Client: The target is the ArnR1-like winged helix-turn-helix domain-containing protein from Paenibacillus.

Target sequence: MEYRGVSPGEKEDNYDDVLYSERTLSFLRSKLDDFAIAIFLKIVKENKDHRGFVKTRLEDYRSKRFYIDHAILILDAQGFIASNKDGTMNPYFLTDRGRQLLNLVINERNEQKKQALKRSDQ

Starting binder: SSSSSSLSSSEVREMKRMLASLREQFEEIADRFEKEGSPDAIKLAKRAKRMFLRFASDIEDEMDQ

Consultant: Every structure and every effect on binding discussed here comes from computation, not from experiment.

Client: The first candidate is S21K, in the binder's first helix. How does it do?

Consultant: Predicted affinity is lower. The swap replaces a small polar side chain with a long, positive one, but neither version has a reliable placement on the target, so contacts cannot explain the drop.

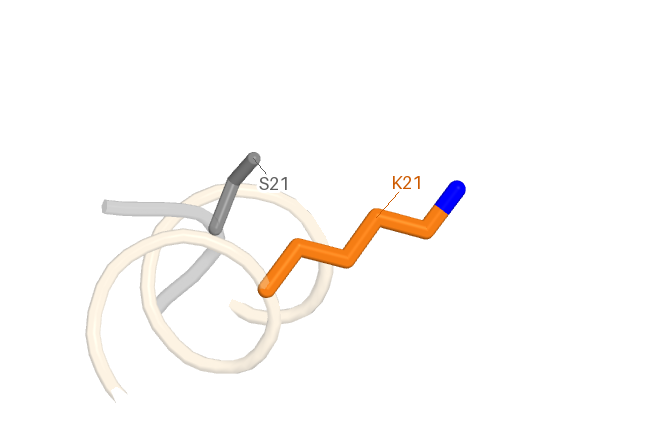
S21K, with no target residue near enough to draw; close-ups show old side chains in gray, new ones in orange and target residues in blue. In every panel, a dashed line is a polar contact in that particular model; only those that persist from model to model count as bonds in the text.

Client: What about M18L+R47K+F55Y, spanning both binder helices?

Consultant: It performs about the same in silico, so the starting design remains the current lead. These are conservative swaps, and the binding position stays uncertain. Their individual effects could be small or could cancel.

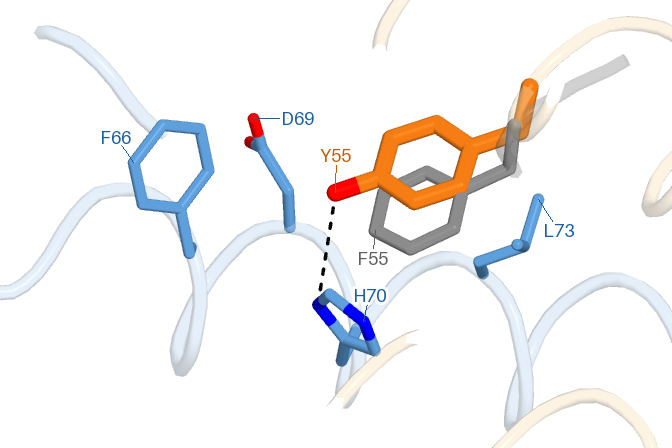
F55Y with target F66, D69, H70 and L73.

Client: And I59V, in the second helix?

Consultant: That is expected to be a weaker binder. Valine is one carbon smaller than isoleucine, but without a trustworthy pose I cannot tie the loss to a contact.

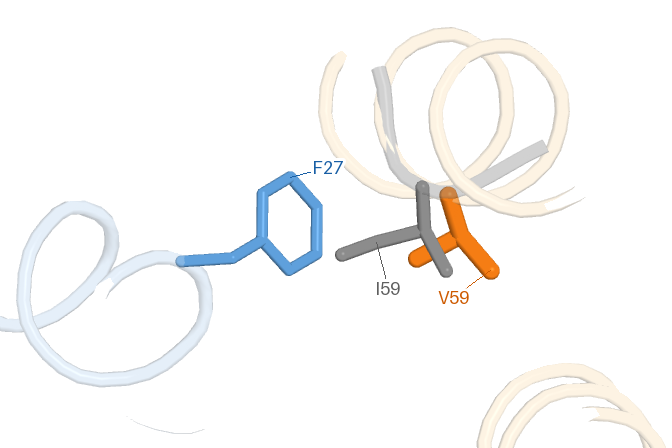
I59V with target F27, the old binder overlaid on the new pose.

Client: How does M18W+F33T+E62K fare?

Consultant: It underperforms in silico. It adds bulk at binder position 18, removes an aromatic ring at 33 and reverses the charge at 62. The placement is still unsettled, and no single swap can be blamed.

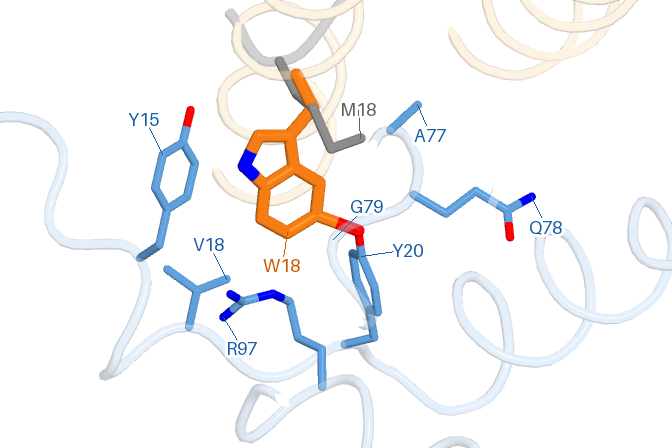
M18W with target residues including Y15, V18, Y20 and Q78, the old binder overlaid on the new pose.

Client: What happens with F26N, in the first helix?

Consultant: Predicted affinity falls. A small polar amide replaces a hydrophobic ring, which might cost packing or helix stability, though the models are too uncertain to say.

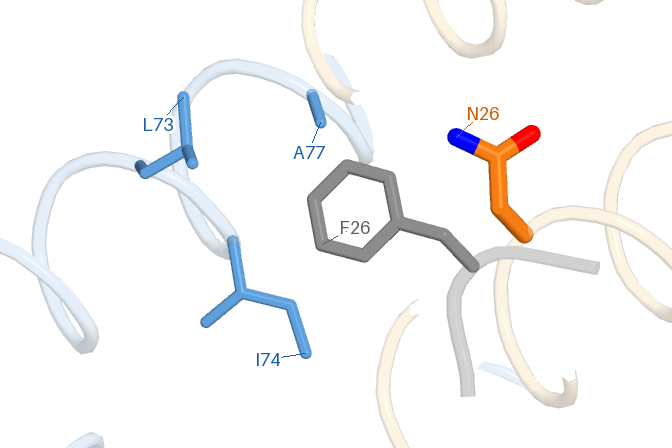
F26N with target L73, I74 and A77.

Client: And R47W, in the second helix?

Consultant: I expect a weaker binder. A flexible, positive side chain gives way to a bulky, neutral one, with no dependable contacts to compare.

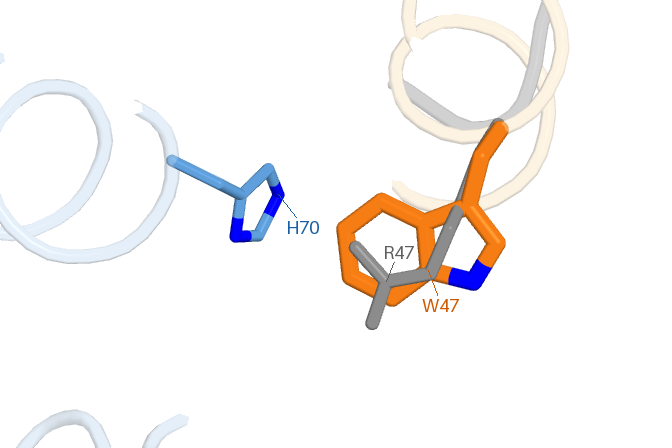
R47W with target H70, the old binder overlaid on the new pose.

Client: What does E28F do?

Consultant: It underperforms the current lead in silico. The first helix trades a negative charge for an aromatic ring and still finds no definite seat on the target, so the cause is unclear.

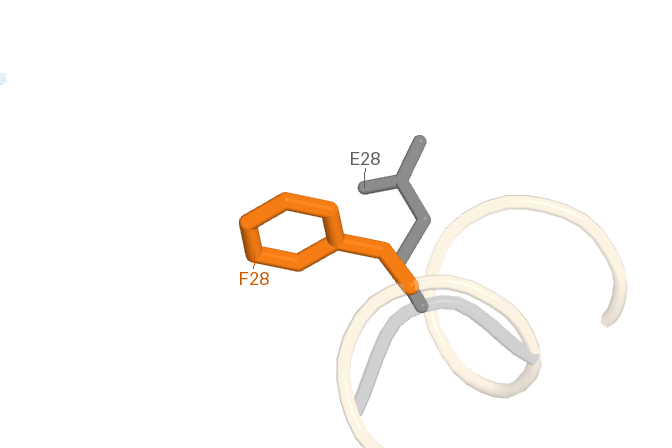
E28F, with the old binder overlaid on the new pose and no target residue near enough to draw.

Client: How about E62D, near the end of the second helix?

Consultant: Predicted affinity is essentially unchanged. Aspartate keeps the charge on a shorter side chain and makes no consistent contact with the target. The current lead keeps E62.

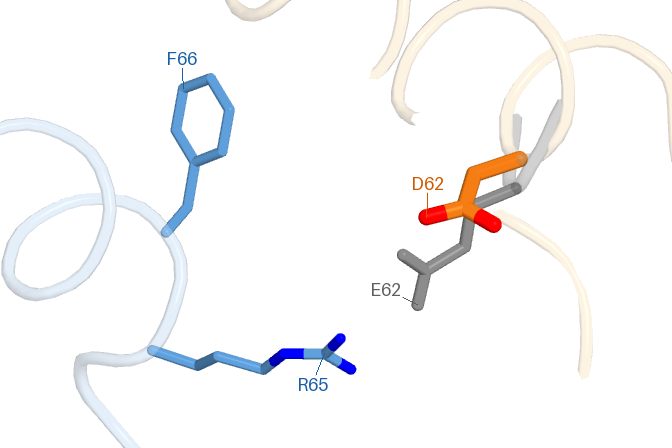
E62D with target R65 and F66.

Client: And M51N, in the same helix?

Consultant: Here predicted affinity is lower. Asparagine is shorter, more polar and less suited to helices than methionine, but the pose is too doubtful to show which difference matters.

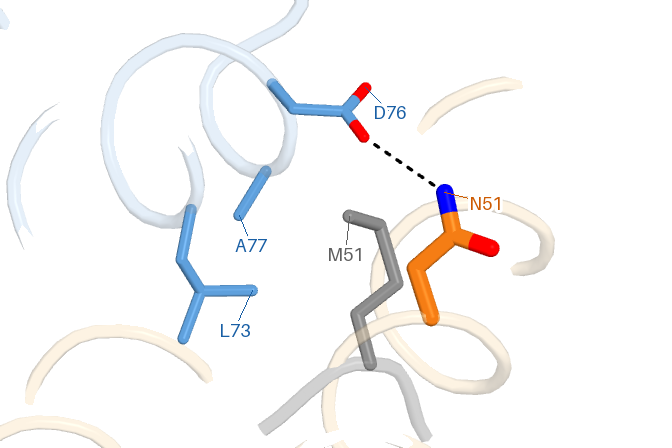
M51N with target L73, D76 and A77.

Client: What about D40M, at the start of the second helix?

Consultant: It outperforms the starting design in silico and becomes the current lead. The binder now has a credible pose, with M40 resting against V18 in a target loop. A flexible hydrophobic side chain plausibly suits that valine better than a charged aspartate does.

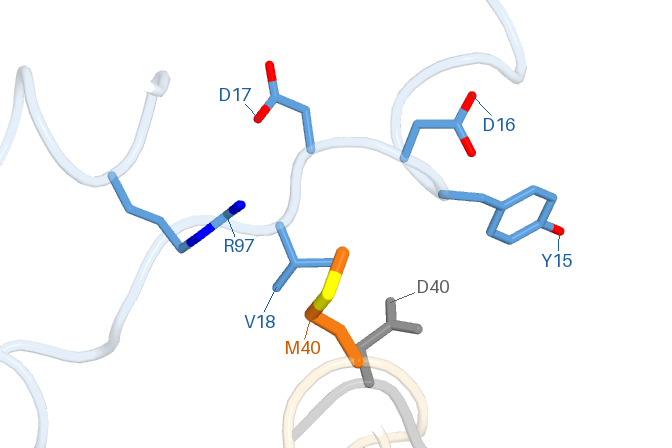
D40M with target Y15, D16, D17, V18 and R97.

Client: On that design, how does E14L+L44I+F55Y do?

Consultant: It is expected to be a much weaker binder, and none of it is kept. In the current lead, binder E14 hydrogen-bonds to target Y67, L44 lies against target Y20, and F55 meets target D69 and L73. With the swaps, the pose becomes unreliable again. Leucine cannot make that side-chain hydrogen bond, and isoleucine branches closer to the backbone than leucine, but I cannot apportion the loss among the three.

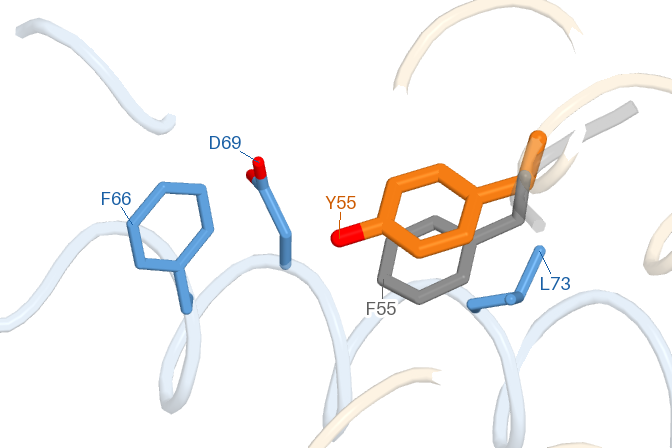
F55Y with target F66, D69 and L73.

Client: What about R32F, in the first helix?

Consultant: Predicted affinity rises, making this the current lead. Binder R32 touches target R23, T24 and F27 and hydrogen-bonds to T24, but it puts a positive charge beside R23. F32 gives up that bond and still lies against T24 and F27. Relieving the repulsion while offering a ring to this helical patch probably outweighs the lost bond, along with a lost contact between binder F33 and target Q78.

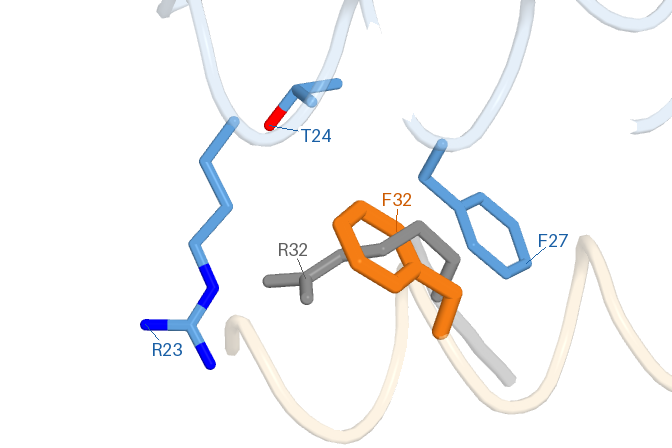
R32F with target R23, T24 and F27.

Client: And F55Y by itself?

Consultant: Predicted affinity is far higher, and the swap is carried forward. Binder F55 sits against target D69 and L73. Y55 keeps L73 and exchanges D69 for H70, which it both touches and hydrogen-bonds to. The added hydroxyl seems to supply a polar anchor while the ring preserves packing. Elsewhere, binder L22 takes over from Q25 and I29 against target I74, and binder E28 loses its packing with target K31.

The same swap appears in an unchanged candidate and a much poorer one, so its companion swaps, or the absence of F32 there, may mask the benefit.

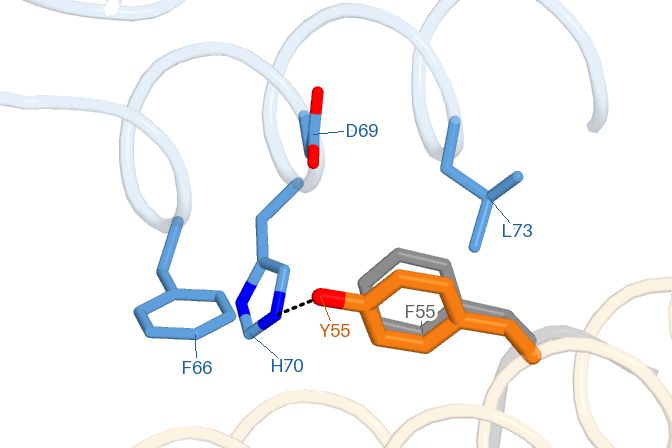
F55Y with target F66, D69, H70 and L73.

Client: What does M18L do alone?

Consultant: It leaves predicted affinity about level and is not adopted. Binder M18 reaches target F66, Y67 and H70, whereas the shorter, branched leucine touches only Y67. The wider reach apparently adds little.

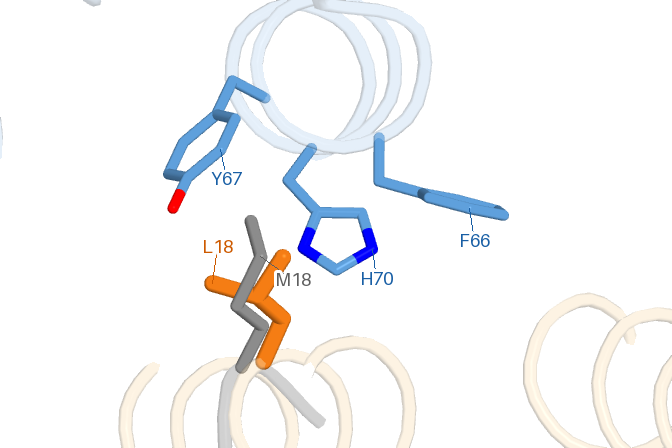
M18L with target F66, Y67 and H70.

Client: And M15Q, a turn earlier in that helix?

Consultant: It performs much the same in silico, so M15 stays. Glutamine is similar in length and leans on target F66 as methionine does, suggesting that this spot tolerates some polarity. A new hydrogen bond from binder E36 to target T24 brings no net gain.

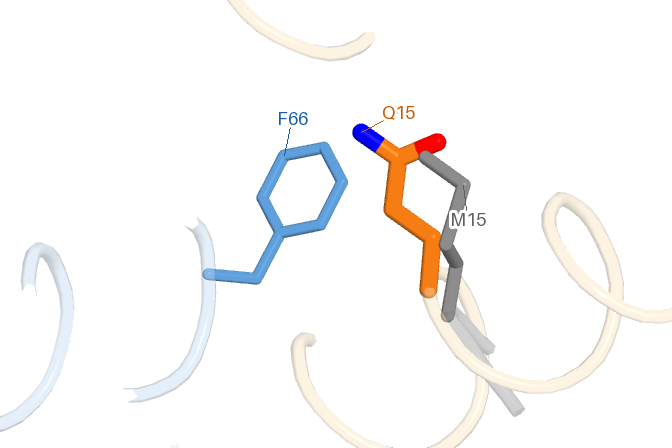
M15Q with target F66.

Client: How does M18L+Q25I+F33W fare?

Consultant: It is expected to be a stronger binder, and all three swaps are kept. Binder L18 again retains only target Y67. Q25 merely grazes target K31 and I74, while I25 settles against I74, a natural hydrophobic pairing. W33 keeps the contacts of F33 with target Y20 and L28, and its larger ring also reaches Q78. In addition, binder E28 regains its packing with target K31, and binder I29 meets target L28.

Since M18L alone changes little, the gain probably comes from Q25I, F33W or the combination, but neither of those two is tested separately.

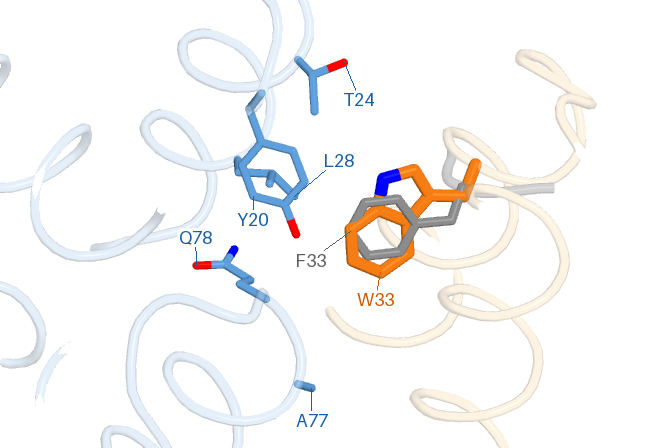
F33W with target Y20, T24, L28, A77 and Q78.

Client: Which design is best overall?

Consultant: That last one, which is M18L+Q25I+R32F+F33W+D40M+F55Y relative to the start. Its predicted affinity is far higher, and its interface is modelled with confidence.

Final binder: SSSSSSLSSSEVREMKRLLASLREIFEEIADFWEKEGSPMAIKLAKRAKRMFLRYASDIEDEMDQ

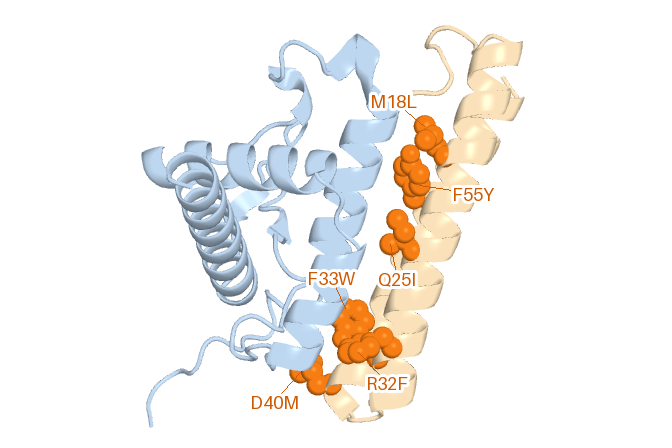
The whole final complex, with the target pale blue, the binder pale orange and side chains that differ from the start as orange spheres.

Client: So what does this target want from a binder?

Consultant: The predictions favor a broad hydrophobic face built from both helices. At its center, binder L22, I25, F26 and M51 together cover target H70, L73, I74 and A77. Beside them, binder I29 and W33 meet target L28 and Q78, with W33 also on Y20. At one end, binder M15, L18 and I59 cover target F66 and Y67, with some latitude at positions 15 and 18.

Single swaps give the clearest support for three binder choices: methionine at 40, against target V18 and, in the final model, Y15; a neutral aromatic at 32, against target R23, T24 and F27; and tyrosine at 55, whose hydroxyl can pair with target H70.

Polar contacts border this face. Binder E14 hydrogen-bonds to target Y67, and salt bridges join binder E28 to target K31, binder R47 to target D76, and binder E62 to target R65. R47 also hydrogen-bonds to the backbone of D76.

The predictions argue against a positive charge beside target R23 and an aspartate at binder position 40. They also disfavor small polar residues at 26 and 51, a shorter side chain at 59, and aromatics in place of the charges at 28 and 47. Those last losses fit the final interface, but they arise in designs with uncertain poses, so the link is an inference. S21K is also disfavored, with no contact to explain it.